Q: The target is a plasmid stabilization protein from the Microgenomates group: MYEVKFTPKGKRDLKKLSKDIRSRVVKKLEFYSKEPDPLEFSKPLVDLPPATHRFKVGSYRIAFYIEEKIIFIVRIRHRKDIYR

The starting antibody Fv, numbered sequentially along each chain, is: VH: EVQLVESGAEVKKPGASVKVSCKASGYTFTDHAIHWVRQAPGQRLEWMGWIRTFNGATKYSQKFQDRVTITRDTSASTAYMELSSLRSEDTAIYYCARLITYSQHYDEGNPDAYTSYWGQGTLVTVSS VL: QSALTQPASVSGSPGQSITISCTGTSSNIGGDNHVSWFQQHPGKAPKLMLYDVSNRPSGVSSRFSGSKSGNTASLTISGLQAEDEADYYCSSLDDSARIVFGGGTKLTVL

In silico complex, binder last:
């Protein structure tokens, strides 16, 4: 069983989500954290350090890495969302 | 300005190895992976592999995985690609590149993250 | 694993529109994966024209547009100009985070 923690950027991203989307993200993260291998629900990432993988929740992507049975959430972004 | 500068052209005999360097400047080296892509004369682009510069993890093309090694030196902001057991068909221009792979996960506050950057290419000639 | 299929060549006249196709599989183009298009003039490194299917980097003309349907991505160049004559490559990330390139398309402007 894994613990879920948020980096400062991950926490800011979570707070920016609508209430409905935030609830869905939290619920999915809870589900993944109880799985024997959370990475089976993910795809690898290349270019978003320190993240190494991402989950998919609807149109949102949750970038993370794992250390010592802790899933660290780095970013939560809409698939097509590009800010200036 | 973002630049990738590769080492100079190489001439090798079959069976030898070559190691091409790629020095990055103008950005935080550990923020972006480096990819290696080759192109034989008149031929298509072939992806060889990438390295996550922040932790050194690699992924290789299945075609090259038995002969290619990609490394980096973060203190020198430099990536390396070594290809062993060279053959004449390995004659090609070898590029290092910064590519976009997951745009929705890029840092949106960095405008240089939304394009690619390529080294000038390193010609490796393998002849007997 | 899968190579992406592009036509070997396409031609058009100045001012016309042309479309270049790029067909892959459900594990690359057909999936939740990044698709890019590169332009390459002779003797030069590739230049990114589109990323994530349809996004243009800063400085790329709005004459370049992209789309995807099923396992096929498309690059459309409108208002064709002489400088558009080049080789064009599609690429996709696959489900294992490998890059797959297409075979390239030579665009001739007549």
């Amino acid at each position: 069983m894994y613990e879920v923690k948020f980096t400062p950027k991950g926490k800011r991203d979570l707070k920016k989500l609508s209430k409905d989307i935030r609830s869905r993200v939290v619920k999915k993260l809870e589900f993944y954290s109880k799985e024997p291998d959370p990475l089976e629900f993910s795809k690898p990432l290349v270019d978003l350090p320190p993240a190494t993988h991402r989950f998919k929740v609807g149109s949102y992507r949750i970038a993370f890495y794992i250390e010592e049975k802790i899933i660290f959430i780095v970013r939560i972004r809409h698939r097509k969302d590009i800010y200036r | 300005e973002v630049q990738l500068v590769e080492s100079g052209a190489e001439v090798k005999k079959p069976g030898a190895s070559v190691k091409v360097s790629c020095k990055a400047s103008g950005y935080t080296f550990t923020d972006h992976a480096i990819h290696w892509v080759r192109q034989a004369p008149g031929q298509r682009l072939e992806w060889m592999g990438w390295i996550r510069t922040f932790n050194g993890a690699t992924k290789y093309s299945q075609k090259f995985q038995d002969r290619v090694t990609i490394t980096r030196d973060t203190s020198a902001s430099t990536a390396y690609m070594e290809l062993s057991s060279l053959r004449s068909e390995d004659t090609a221009i070898y590029y290092c590149a910064r590519l976009i792979t997951y745009s929705q996960h890029y840092d949106e506050g960095n405008p240089d993250a939304y394009t690619s950057y390529w080294g000038q290419g390193t010609l490796v000639t393998v002849s007997s | 694993q899968s190579a992406l299929t592009q036509p070997a060549s396409v031609s058009g006249s100045p001012g016309q529109s042309i479309t270049i196709s790029c067909t892959g599989t459900s594990s690359n183009i057909g999936g939740d994966n990044h698709v890019s298009w590169f332009q390459q003039h002779p003797g030069k490194a590739p230049k990114l024209m589109l990323y994530d299917v349809s996004n243009r980097p800063s400085g790329v003309s709005s004459r370049f547009s992209g789309s995807k349907s099923g396992n096929t991505a498309s690059l459309t160049i409108s208002g064709l100009q002489a400088e558009d004559e080049a080789d064009y490559y599609c690429s996709s990330l696959d489900d294992s985070a490998r890059i797959v390139f297409g075979g390239g398309t030579k665009l001739t402007v007549l």

Nothing here is measured in a lab: both the structures and the effect of each mutation are a model's predictions.

What happens with leucine in place of H:Arg52 and aspartate in place of H:Glu108, where H: marks the heavy chain and L: the light?

A: The design is less likely to bind, by the model. In CDR-H2, H:Arg52 hydrogen-bonds to the backbone of target Leu45 and Thr52, while leucine can only rest against Val46. In CDR-H3, the shorter aspartate loses H:Glu108's salt bridge to target Arg77. The pose shifts, and the starting design remains the current lead.

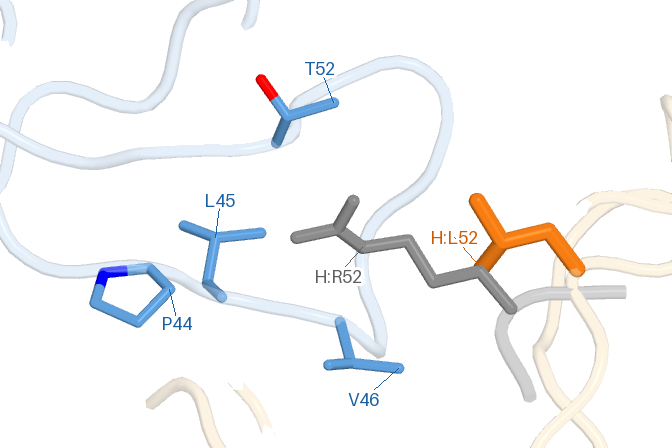
Leucine (orange) in place of H:Arg52 (gray), with target Leu45, Val46 and Thr52 (blue). These views use one predicted model apiece and draw its polar contacts as dashes; the text goes by what most predictions agree on, which may be fewer bonds.

Q: And arginine in place of H:Leu99, with phenylalanine in place of H:Glu108?

A: The model rates this one less likely to bind too. The arginine lies against target Asp47 without forming a salt bridge, and phenylalanine trades the charge pairing with Arg77 for packing. H:Ala33 and H:Arg52 each lose a hydrogen bond, which new contacts elsewhere apparently fail to offset.

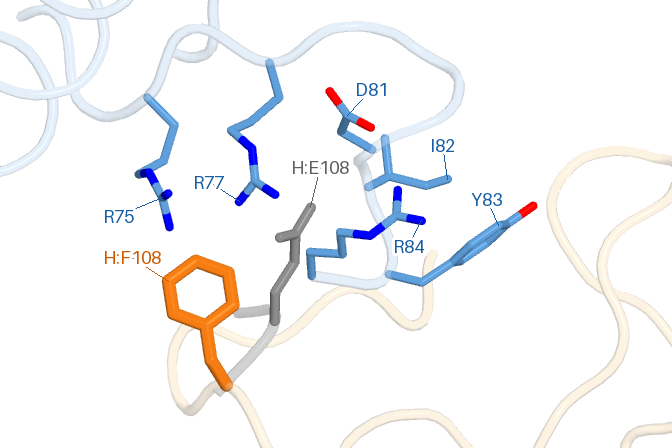
Phenylalanine in place of H:Glu108, near target Arg75 and Arg77.

Q: What about tryptophan in place of H:His105 and valine in place of H:Glu108?

A: Binding becomes more likely, by the model, making this the current lead. The histidine has no stable contact, but tryptophan's broad ring lies against target Leu48, Ile62, Ala63, Arg61, Arg75 and Arg77. Arginine stems and flat guanidinium groups both suit aromatic packing. Valine gives up the Arg77 salt bridge, so the tryptophan probably drives the gain, though neither mutation is tested alone.

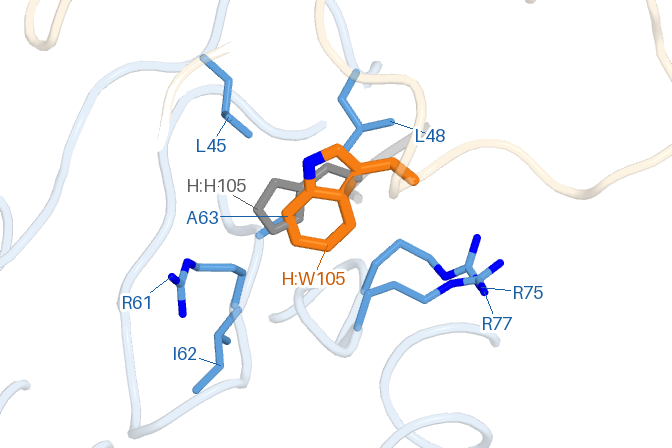
Tryptophan in place of H:His105, among target Leu48, Arg61, Ala63, Arg75 and Arg77.

Q: How does the current lead take tyrosine in place of H:Gln104 and glutamate in place of L:Leu93?

A: The result is more likely to bind, by the model, and both mutations carry forward. Glutamine only grazes the target, whereas tyrosine packs against its Arg61 and Arg79. In CDR-L3, glutamate swaps leucine's contact with target Val46 for a salt bridge to Lys43, taking over from L:Asp95. H:Tyr102 also gains a hydrogen bond to that lysine. Either mutation, or both, may be responsible.

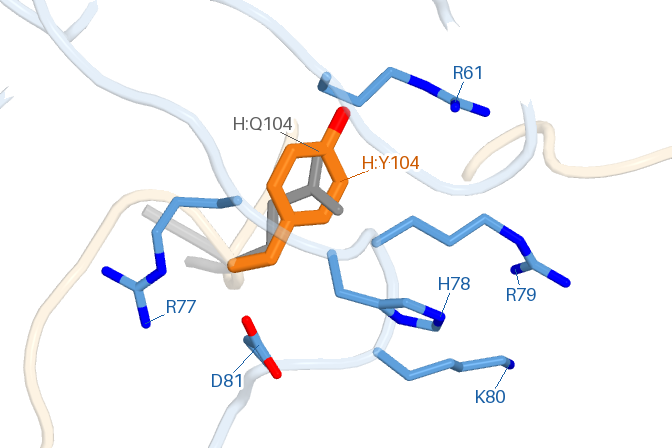
Tyrosine in place of H:Gln104, beside target Arg61 and Arg79.

Q: Suppose we put isoleucine in place of H:Trp50 and glutamine in place of H:Tyr104?

A: That is far less likely to bind, by the model, which cannot place the antibody reliably. H:Trp50 covers target Pro44 and Val46, and H:Tyr104 meets Arg61 and Arg79. Earlier designs dock with glutamine at H:104, so suspicion falls more on losing the tryptophan's wide nonpolar face.

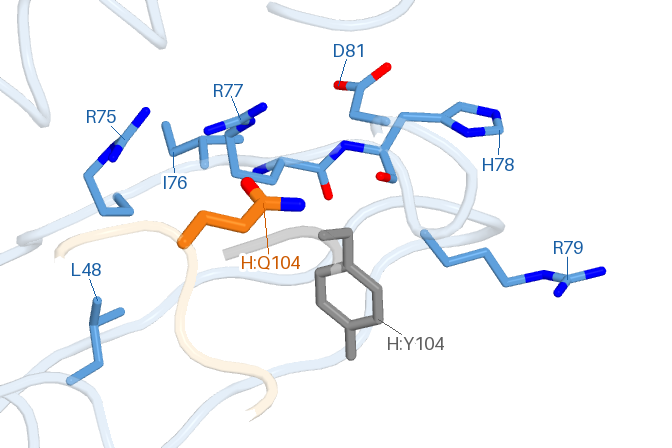
Glutamine in place of H:Tyr104, overlaid on the current lead's pose near target Arg77 and Arg79.

Q: What comes of lysine in place of H:Thr30 and phenylalanine in place of H:Tyr102?

A: The predicted chance of binding drops sharply, with no dependable pose. Phenylalanine lacks the hydroxyl available to H:Tyr102 for bonding to target Lys43. H:Thr30, in CDR-H1, only brushes target Pro49, but lysine adds positive charge facing an already basic surface. The two effects cannot be separated.

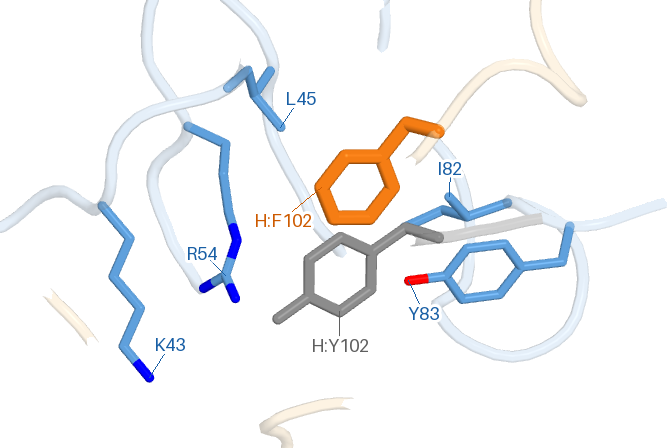
Phenylalanine in place of H:Tyr102, near target Lys43, Leu45 and Arg54.

Q: And alanine in place of H:Ser103, with leucine in place of H:Tyr104?

A: By the model, binding is much less likely. H:103 has little contact either way. Leucine still meets target Arg61 and Arg79, adds Arg77 and Ile82, and bonds through its backbone to Arg77. These contacts do not explain the drop.

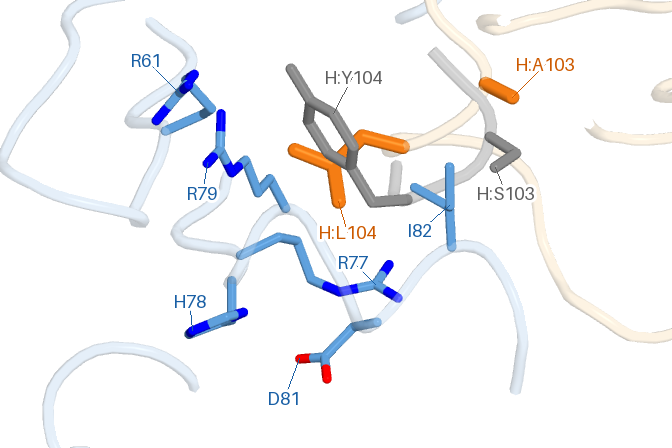
Alanine in place of H:Ser103 and leucine in place of H:Tyr104, near target Arg61, Arg79 and Ile82.

Q: How about lysine in place of H:Trp105 and aspartate in place of H:Val108?

A: The model finds this far less likely to bind and settles on no trustworthy pose. Lysine replaces the ring spanning target Leu45, Leu48, Ala63 and the surrounding arginines with a thin, positive chain they would probably repel. Aspartate also replaces the valine, which in the current lead lies against target Tyr83.

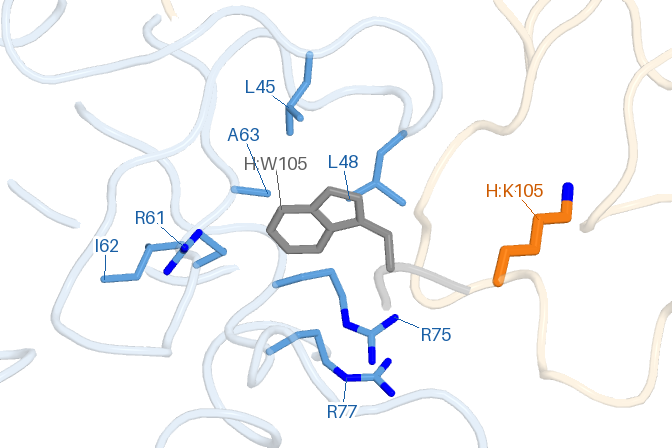
Lysine in place of H:Trp105, overlaid on the current lead's pose among target Leu48, Arg61, Arg75 and Arg77.

Q: What do isoleucine in place of H:Tyr104 and arginine in place of H:Asp107 do?

A: They leave the design less likely to bind, by the model. Isoleucine keeps the contacts with target Arg61 and Arg79 and adds Arg77. The charge reversal, however, removes H:Asp107's salt bridge to Arg77, and the new arginine lies against target Tyr83 instead. That plausibly costs something, as may H:Tyr102's lost bond to Lys43.

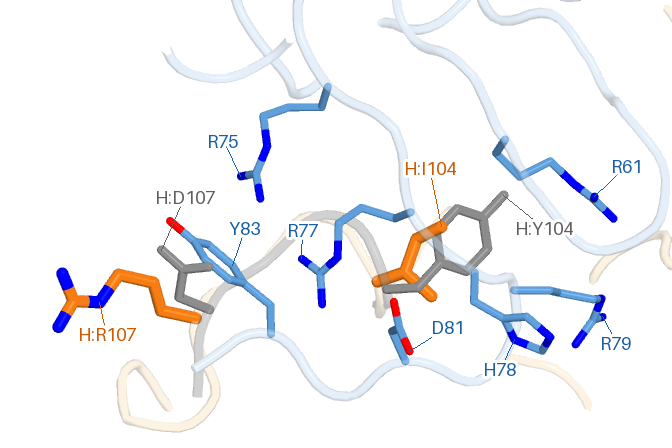
Isoleucine in place of H:Tyr104 and arginine in place of H:Asp107, near target Arg77, Arg79 and Tyr83.

Q: And alanine in place of H:Phe54, with glycine in place of H:Tyr104?

A: Binding looks far less likely to the model, and the pose is uncertain. H:Phe54 sits against target Pro49, Pro50 and Thr52, and prolines make good partners for aromatic rings. Alanine probably cannot cover them, while glycine removes the side chain facing Arg61 and Arg79 and may loosen CDR-H3.

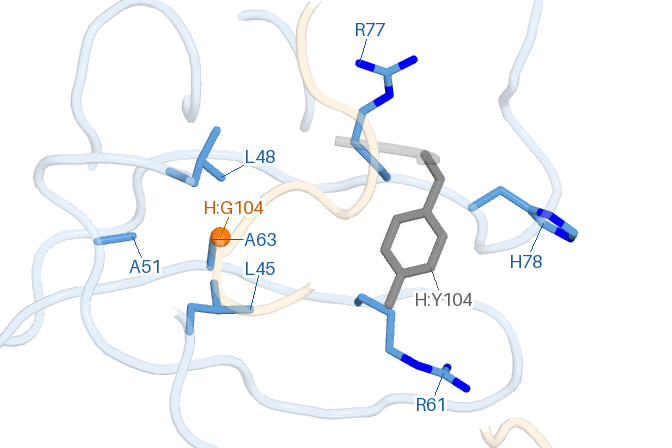
Glycine in place of H:Tyr104, overlaid on the current lead's pose near target Arg61 and Arg77.

Q: What if we have glutamate in place of H:Tyr102 and arginine in place of H:Tyr104?

A: That design is much less likely to bind, by the model, and has no reliable placement. Glutamate could in principle replace the tyrosine's bond to target Lys43 with a salt bridge. Arginine, though, brings positive charge to Arg61 and Arg79, so repulsion is a reasonable guess.

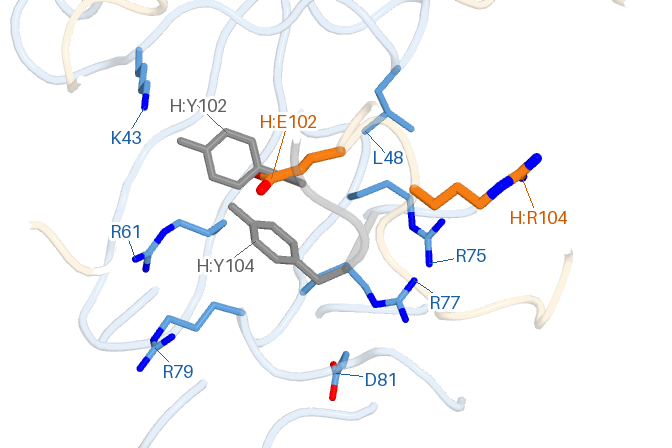
Glutamate in place of H:Tyr102 and arginine in place of H:Tyr104, overlaid on the current lead's pose near target Lys43, Arg61 and Arg79.

Q: How does histidine in place of H:Tyr104 fare with leucine in place of L:Tyr51?

A: It comes out less likely to bind, by the model. The pose shifts: histidine leaves target Arg61 and Arg79 to bond with Tyr83, and H:Trp105 loses Leu45 and Leu48. L:51, a framework position, has no lasting target contact before or after, so any effect there is probably indirect.

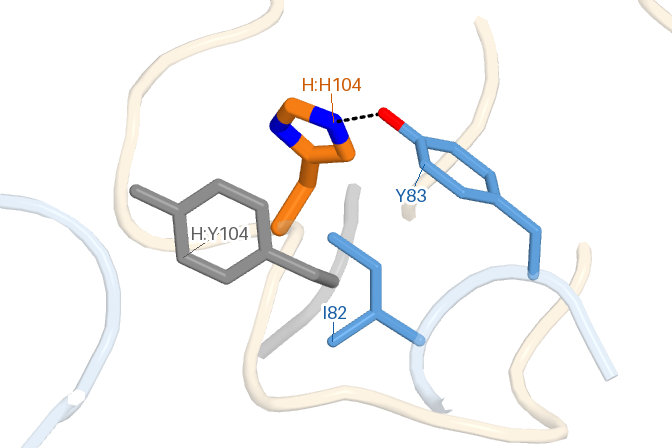
Histidine in place of H:Tyr104, with the earlier binder overlaid on the new pose near target Ile82 and Tyr83.

Q: And arginine in place of H:Ala33, with aspartate in place of H:Tyr104?

A: The modelled likelihood of binding falls steeply, leaving no convincing pose. H:Ala33 fits against target Val46 while its backbone bonds to Asp47, so arginine may simply be too large. Aspartate matches the charge of Arg61 and Arg79 but offers them no ring to pack against.

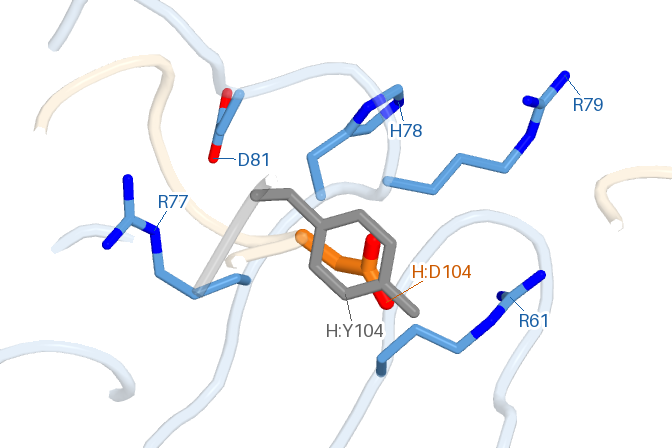
Aspartate in place of H:Tyr104, overlaid on the current lead's pose beside target Arg61 and Arg79.

Q: What about isoleucine in place of H:Arg52 and arginine in place of L:Asp94?

A: The model makes this far less likely to bind, without a credible pose. Like leucine earlier, isoleucine cannot make H:Arg52's bonds to the backbone of target Leu45 and Thr52. L:Asp94 only skims target Lys43, but arginine there would put like charges together.

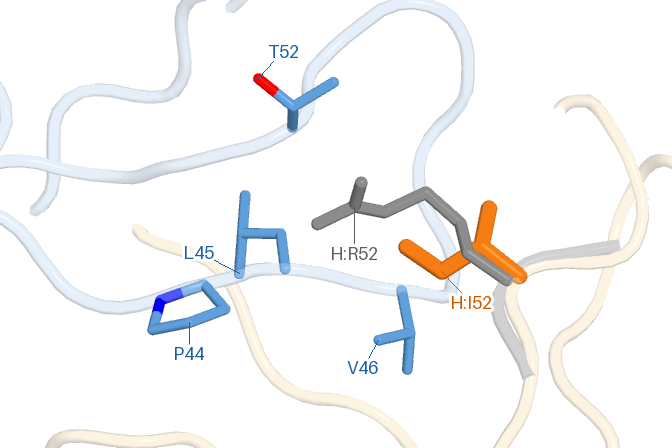
Isoleucine in place of H:Arg52, overlaid on the current lead's pose near target Leu45, Val46 and Thr52.

Q: What follows from asparagine in place of H:His32 and aspartate in place of H:Asn55?

A: This design is more likely to bind, by the model, and becomes the current lead. Before and after, H:32 only brushes target Val46 and Asp47, and H:55 only brushes Thr52, so their own contacts do not explain it. Elsewhere, H:Tyr106 gains packing against target Leu48, and L:Asp32 a backbone hydrogen bond to Arg79. The extra negative charge may suit this basic surface.

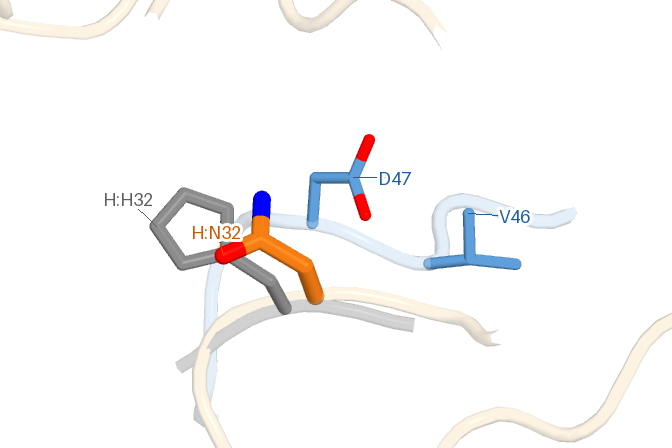
Asparagine in place of H:His32, beside target Val46 and Asp47.

Q: And isoleucine in place of H:Asp55, with lysine in place of L:Asp32?

A: Binding is far less likely, by the model, and no pose is dependable. L:Asp32, in CDR-L1, forms salt bridges with target Lys56 and Arg61, which lysine would probably repel. Isoleucine also removes the negative charge near target Thr52.

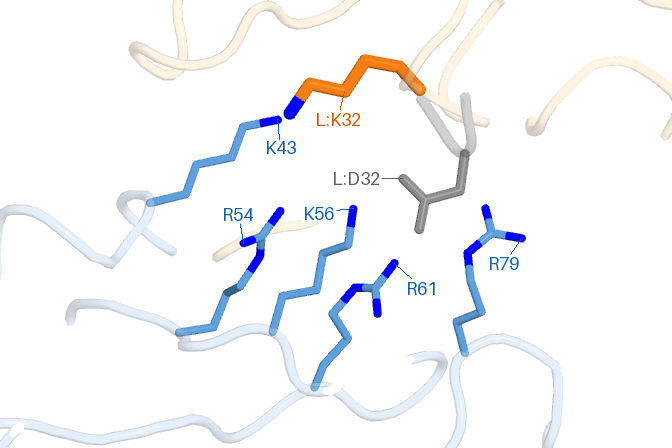
Lysine in place of L:Asp32, overlaid on the current lead's pose near target Lys56, Arg61 and Arg79.

Q: Which design is best overall?

A: The current lead, carrying H:Asn32, H:Asp55, H:Tyr104, H:Trp105, H:Val108 and L:Glu93. By the model, it is far more likely to bind than the starting design, with a confidently predicted interface. Its sequence is: VH: EVQLVESGAEVKKPGASVKVSCKASGYTFTDNAIHWVRQAPGQRLEWMGWIRTFDGATKYSQKFQDRVTITRDTSASTAYMELSSLRSEDTAIYYCARLITYSYWYDVGNPDAYTSYWGQGTLVTVSS VL: QSALTQPASVSGSPGQSITISCTGTSSNIGGDNHVSWFQQHPGKAPKLMLYDVSNRPSGVSSRFSGSKSGNTASLTISGLQAEDEADYYCSSEDDSARIVFGGGTKLTVL

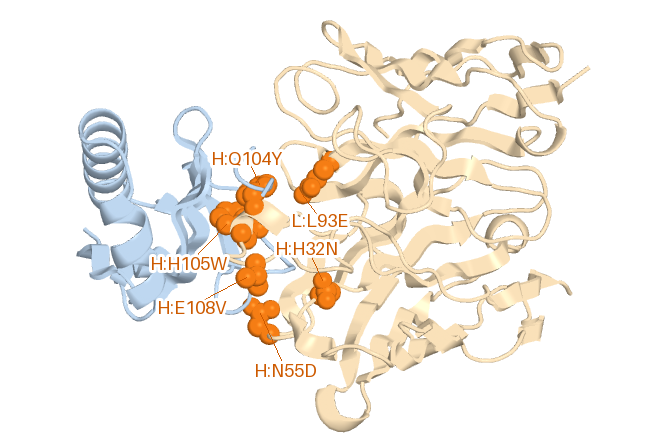
The final complex, with the target pale blue, the binder pale orange and the mutated side chains as orange spheres.

Q: So what does this target want from a binder?

A: The predictions favor aromatic rings surrounded by acids, although paired mutations leave individual credit uncertain. H:Trp105 covers the patch around target Leu48, Ala63 and the strand arginines, and H:Tyr104 meets Arg61 and Arg79. Along the target's Lys43 to Pro50 loop, they favor rings at H:50 and H:54, a small residue at H:33, and hydrogen bonding from H:Arg52 and H:Thr101.

The acids pair with the target's basic residues: H:Asp107 with Arg75 and Arg77, L:Asp32 with Lys56 and Arg61, L:Asp52 with Arg79, and L:Glu93 with Lys43. The salt bridge from H:108 appears dispensable once H:Trp105 is present. The predictions argue against adding positive charge, shrinking the interface aromatics, or replacing H:Arg52 with a nonpolar side chain.